# Substitutions in a minibinder against a TorD family chaperone

The target is a cytoplasmic chaperone of the TorD family from Desulfobacteraceae.

Target sequence: MDPAEKTTLTLLRDFFLARSGQDLAPACMVLAGDSPAAARIGRTDWDEAEFAFNRLFVGPMALQAPPYASAYLETEPRLMGESTLKIRRIYEMAGLSSPLQGRLPDDHIGVELDAALGLSNMAQTLDAEEPRVLWRYFLHEHLSAWLPQFIDRARRAEAGHPAVDLALDHLETWLNRQQSKEEGKIQ

Starting binder: MLPLLKPGEKPSYEEIIKSNYDYQLEVYFRAVKHGIDEKEALEAFKENFKEFLDALDEYSKEDKK

Structure prediction before any mutation:
Amino acid sequence: MDPAEKTTLTLLRDFFLARSGQDLAPACMVLAGDSPAAARIGRTDWDEAEFAFNRLFVGPMALQAPPYASAYLETEPRLMGESTLKIRRIYEMAGLSSPLQGRLPDDHIGVELDAALGLSNMAQTLDAEEPRVLWRYFLHEHLSAWLPQFIDRARRAEAGHPAVDLALDHLETWLNRQQSKEEGKIQ
Amino acid sequence: MLPLLKPGEKPSYEEIIKSNYDYQLEVYFRAVKHGIDEKEALEAFKENFKEFLDALDEYSKEDKK
């Protein structure tokens, strides 16, 4: 993963881990850059953005787009279900643990995007095959299996907001680029 | 900014329960800040925390195996 992609993924992680509208703003402003979205993001009411974010991803009412893999991978999703514990085992194989246990499940998008930074870095820097196999599995068999459904659900939700749409667009672009790199490795 | 996932000790069940309770309270206060009915937010808090405790109980049975 090149430096620009690492920066984008870090901003997306921070966006989805936001605890207030003030937490959303820095990530969105950098993601917008000088693109056509920049003017709209510059005019954002961050309290309204926070309200939309909470209805989509936080609660306390039913989430309009649950930001965790189990909601999309399991026929009958439950907390600490099979797919969630499988991801915890992947982290453990890499020698990693989430400090957010209790607050957020290990398959929460913010935790998984951070894991992608860590696993891809290990795959790139360690002289061993196991980190590479683990990263390819996490990307192709896990992230690719649920993120498109999450993005679609969040885009179709009643609670949408331009700041959220910006983050979802960058997430989709990032994922597509990662998938294309793996398909082109033979070259 | 800083990596979230890192090497670390497994938290105790008490720490996990407290972390979830604190998070559920945070979510409750965010809802009230944005004008969600306090009674509805409180009922959701109770339901969400109960669901968490039930899931943790099931997990603790698997972890002991």

All structures and outcomes here come from computational prediction, and real binding may differ.

## M1->L + L4->N + S19->N

This candidate is predicted to bind more weakly than the starting design. In the binder's N-terminal loop, L4 rests against target P99, L100, V111 and D114, and its backbone hydrogen-bonds to D114. N4 keeps only the D114 packing and bonds to target R13 instead. L1 makes no lasting contact, while N19 in helix 1 adds a bond to the target's Q101 backbone. Lost hydrophobic packing may outweigh the new bonds, though no substitution is isolated.

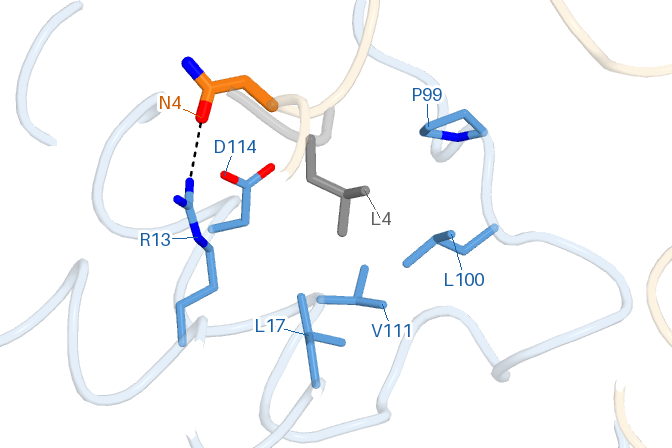
L4->N near target R13, P99, L100, V111 and D114, with the old side chain gray, the new one orange and target residues blue. In every panel, a dashed line is a polar contact in that particular model; the description keeps to bonds found in a majority of the models.

## P3->L + H34->Q

The pair is superior to the starting design by the score. Loop residue P3 only grazes the target, whereas L3 lies against target L117 and G118, a plausible home for a greasy side chain. In helix 1, Q34 retains the histidine's packing on target E50 and F51, drops D47, and hydrogen-bonds to N54 instead of E50. Either change could be responsible, and both carry forward in the best design so far.

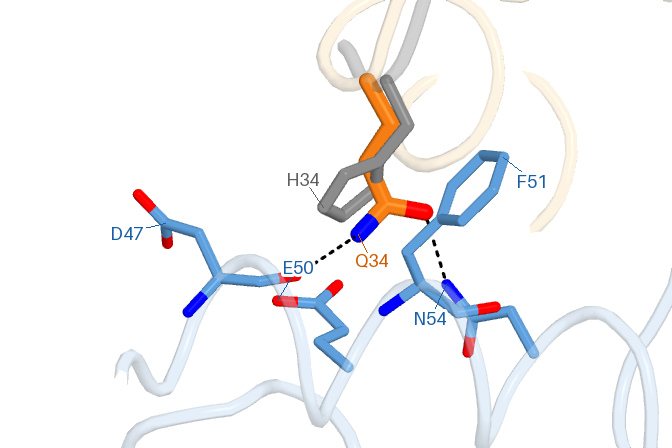
H34->Q with target D47, E50, F51 and N54.

## G8->L + P11->Y

Predicted binding is essentially unchanged. Binder G8 only brushes target S97, while L8 packs against E92 and G95 and forms a backbone-to-backbone hydrogen bond with G95. Y11 sits on target Q101, as the proline does. The extra loop contacts bring no clear benefit, and neither substitution is kept.

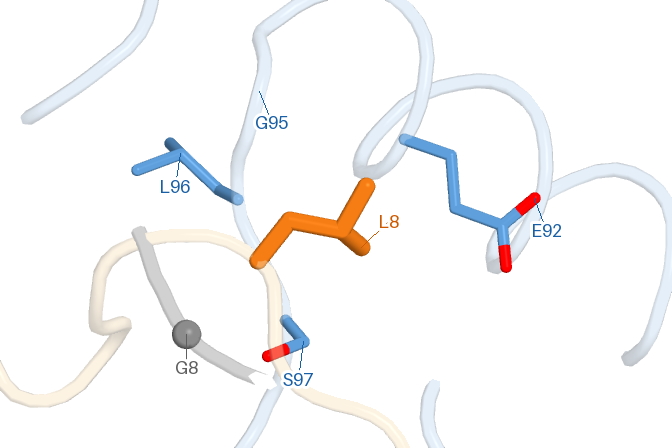
G8->L with target E92, G95, L96 and S97.

## G8->L + R30->K + D63->Y

By the model, this candidate is about as likely to bind as the best design so far. L8 again bonds to the target's G95 backbone. In helix 1, K30 preserves the arginine's bond to the backbone of target R19 but loses its packing there. Near the end of helix 2, D63 has no stable contact, whereas Y63 meets target L85, R88, R89 and E92. Gains and losses may offset each other, and nothing carries forward.

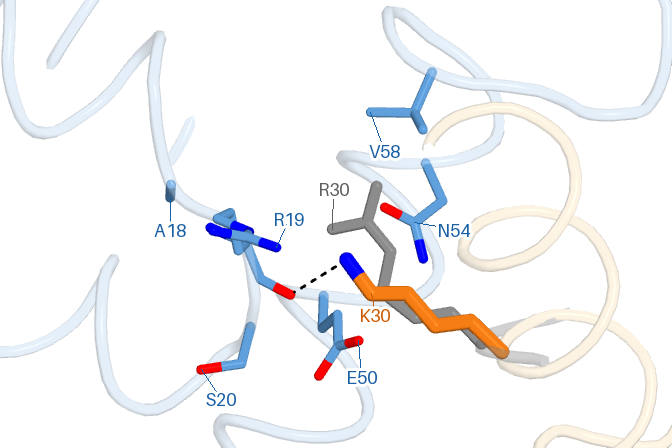
R30->K with target R19, E50, N54 and V58.

## I16->V + S19->D

These helix 1 substitutions give a predicted loss. V16 packs on target G102, which I16 only skims, and D19 touches it just as the serine does. Binder N20 and F52, however, lose their packing on that glycine. A charged carboxylate may be poorly suited to lying so close against the target's backbone.

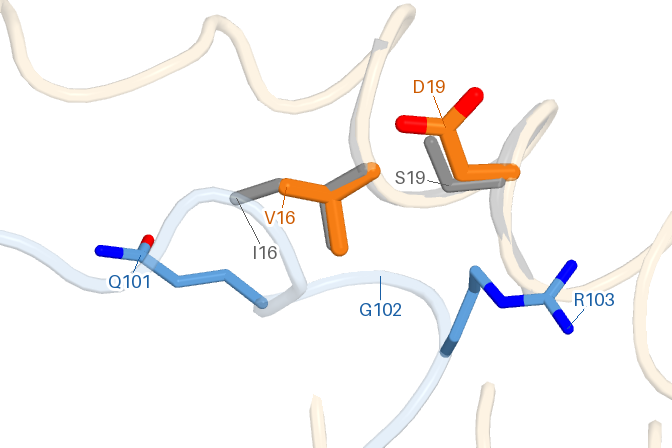
S19->D and I16->V with target Q101, G102 and R103.

## L2->E + P7->Q + A55->S

The result is inferior to the best design so far by the score. E2 loses the backbone hydrogen bond that L2 makes to target R13, and position 7 stays marginal. In helix 2, S55 touches target M80 as well as the alanine's partner L79, but binder F52 and L56 come off M80. A hydroxyl may fit this hydrophobic patch badly, though the lost R13 bond could matter too.

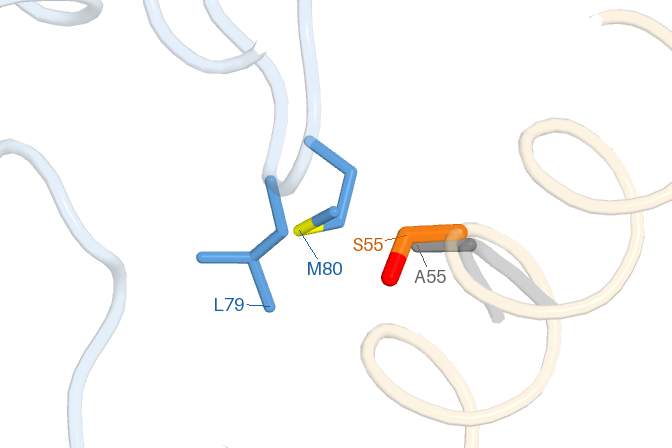
A55->S with target L79 and M80.

## I16->V + D63->Y

The model sees no real change in binding. V16 has only a glancing contact with target G102, much like I16, and neither aspartate nor tyrosine at 63 engages the target steadily, so the earlier Y63 contacts look unreliable. The pair is not kept. Since V16 is tolerated here, D19 becomes the likelier cause of the loss with I16->V + S19->D.

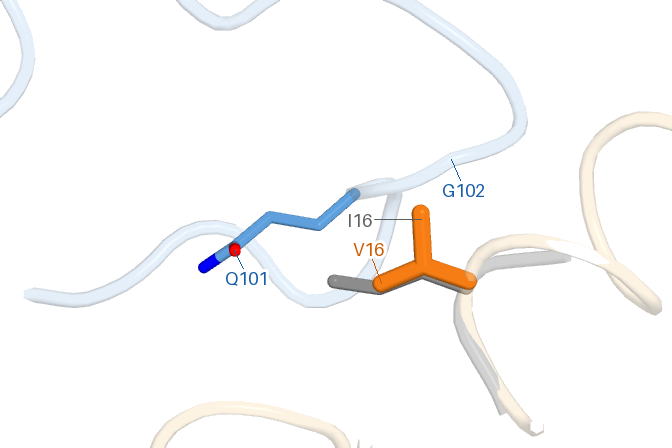
I16->V with target Q101 and G102.

## M1->R + E40->D + F52->D

This candidate is far less likely to bind, by the model. R1 abandons the methionine's contacts with target K6 and L117, and the shorter D40 in helix 2 hardly reaches target M61. F52 packs on target M80 and G102, whereas D52 touches only L79, and binder L56 also loses M80. Replacing an aromatic ring with a charge in a hydrophobic patch is a plausible main cause, but all three substitutions remove contacts.

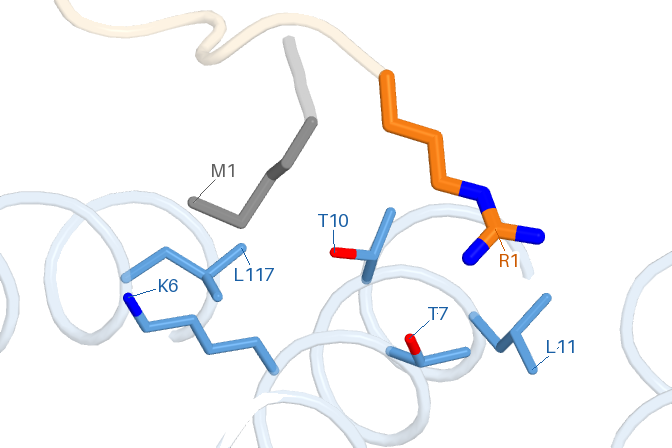
M1->R with target K6, T7, T10, L11 and L117.

## M1->Q + L5->Y + P11->H

Together, these are predicted to weaken binding. Binder L5 nestles among target Y91, L96, S98, D114 and A115, with a backbone bond to D114, while Y5 retains only L96. Q1 trades the methionine's packing for a backbone bond to target R13, and H11 stays on target Q101. Binder L2, L3 and L4 also change contacts, suggesting that the loop shifts because tyrosine is too bulky for the leucine's site.

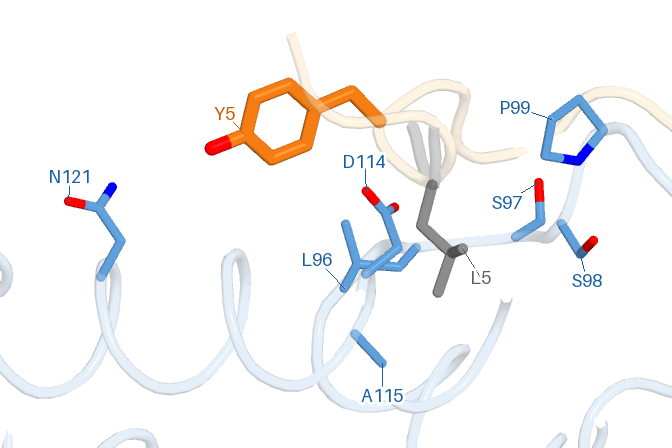
L5->Y with target L96, S98, D114 and A115.

## L5->Q + R30->Y + A55->V

The predicted loss is large, and the model cannot place the binder with any certainty, so there are no new contacts to interpret. The substitutions affect three separate sites: L5 in its pocket by target Y91 and L96, R30 against target R19, and A55 against target L79. A polar glutamine could be costly in that pocket, but the blame cannot be assigned.

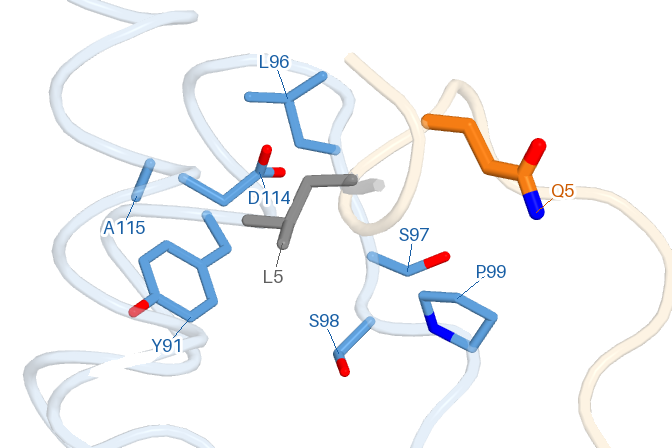
L5->Q with target Y91, L96, D114 and A115.

## L3->F + K10->P + Q34->N

Binding is expected to be weaker than with the best design so far. F3 keeps target L117 and G118 and adds N121. P10, in the loop, gives up the lysine's salt bridge to target E92. N34, a methylene shorter than glutamine, holds target F51 but loses E50 and the bond to N54. The lost polar interactions seem a likelier explanation than the larger ring.

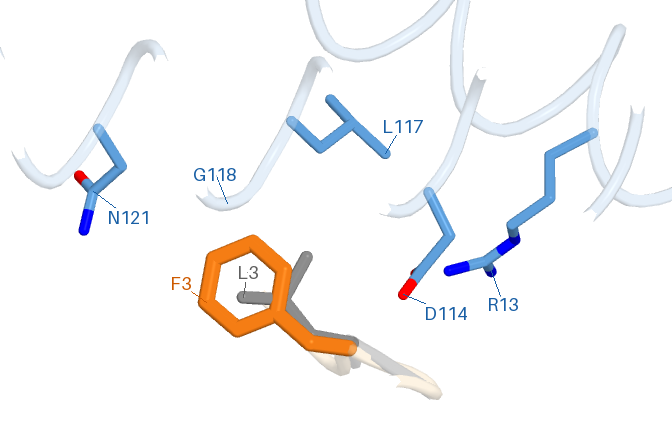
L3->F with target L117, G118 and N121.

## G8->L + P11->Y + L56->Y

This combination brings a predicted gain. L8 packs on target E92, G95 and L96 and bonds to the G95 backbone, while Y11 stays on Q101. Binder P7 also gains a backbone bond to target S97. Because the two loop substitutions alone are neutral, the comparison points to Y56 in helix 2, at least in their company. Both leucine and tyrosine contact target M80, so the contacts leave the gain unexplained, although aromatic rings often pack well against methionine. All three carry forward in the new best design so far.

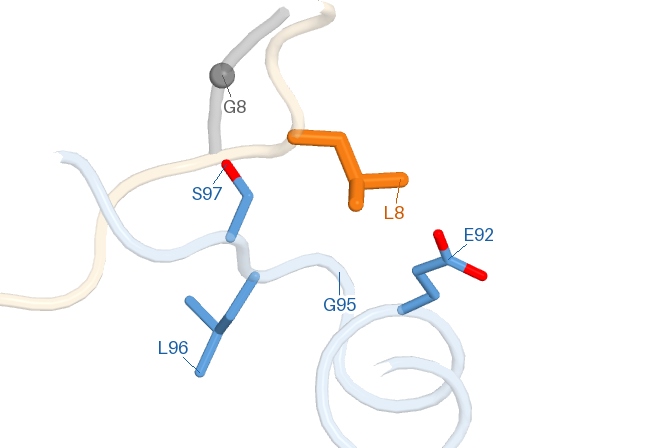
G8->L with target E92, G95, L96 and S97.

## I16->V + D63->Y

On the updated binder, this pair again scores about level. V16 keeps target Q101 but loses G102. D63 now touches target L85 and forms salt bridges with R88 and R89, although it lies near the like-charged E92. Y63 replaces the salt bridges with packing on R88 and E92 and a hydrogen bond to E92. The exchange looks roughly even, and the best design so far stands.

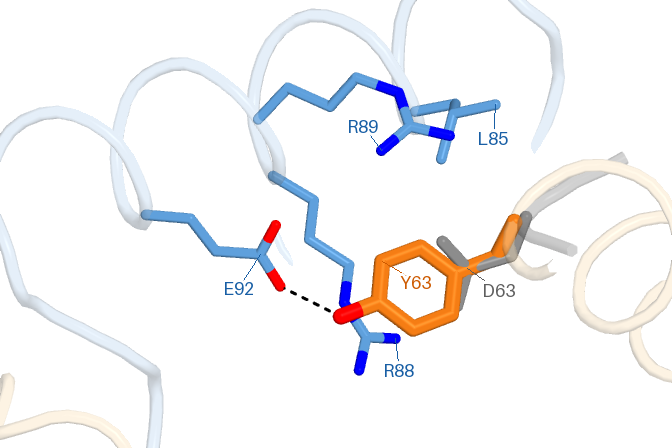
D63->Y with target L85, R88, R89 and E92.

## R30->K + S60->I + D63->Y

This candidate is less likely to bind, by the model. K30 still bonds to the target's R19 backbone but lacks the arginine's packing there and its bond to N54. Y63 retains only target L85, and neither residue at 60 in helix 2 makes steady contact. K30 and Y63 are tolerated in an earlier candidate, so the loss could reflect I60, or the additional bonds that R30 and D63 make in this background.

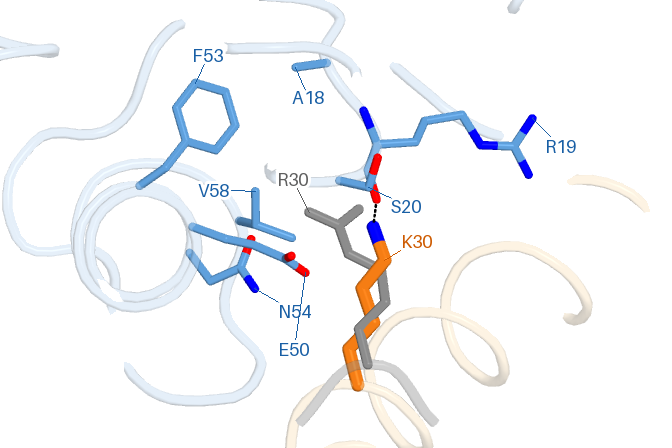
R30->K with target R19, E50, N54 and V58.

## L3->K + L8->M + Y11->M

These loop substitutions are predicted to weaken binding. M8 reproduces the leucine's contacts with target E92, G95 and L96, and M11 still meets Q101. K3 loses the leucine's packing on target D114 and L117, and binder P7 loses its bond to S97. Lysine forms no salt bridge with D114, so lost hydrophobic contact at position 3 is a reasonable suspect.

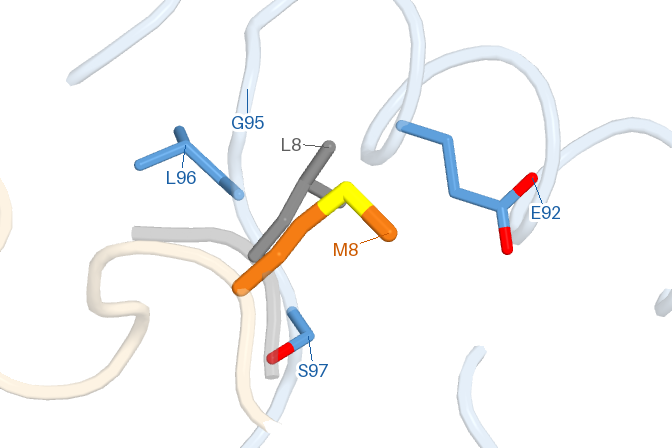
L8->M with target E92, G95, L96 and S97.

## What the target wants from a binder

The best design overall carries P3->L + G8->L + P11->Y + H34->Q + L56->Y. It is superior to the start by the score, and its interface is modelled with confidence.

Final binder: MLLLLKPLEKYSYEEIIKSNYDYQLEVYFRAVKQGIDEKEALEAFKENFKEFLDAYDEYSKEDKK

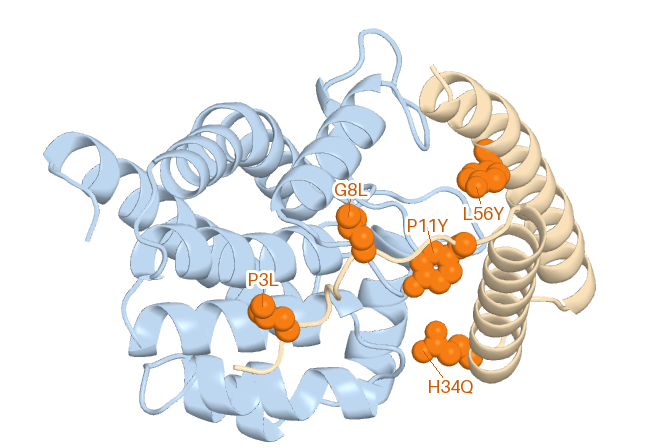
The final complex, with the target pale blue, the binder pale orange and side chains that differ from the start as orange spheres.

In the binder's N-terminal loop, the predictions favor hydrophobic side chains: L3 against target L117, L4 against P99 and L100, and L5 among Y91, L96 and A115. Backbone hydrogen bonds to target R13, G95, S97 and D114 hold this stretch in place.

Along helix 1, they favor a small, neutral residue at 19 beside target G102, and glutamine at 34, long enough to reach target N54. Arginine at 30 also reaches N54 and is the safer choice over lysine. Binder N20, Y23, E26 and V27 contribute contacts but are never varied.

Along helix 2, the favored arrangement is a small A55 against target L79, with aromatic F52, Y56 and the untested Y59 around M80. Positions 16 and 63 appear more forgiving.

The predictions argue against polar or charged replacements for binder L3, L4, L5 and F52, a bulky ring at 5, an acid at 19 and a shorter amide at 34. Each warning is an inference from substitutions made in groups, and extra contacts alone do not guarantee a predicted gain.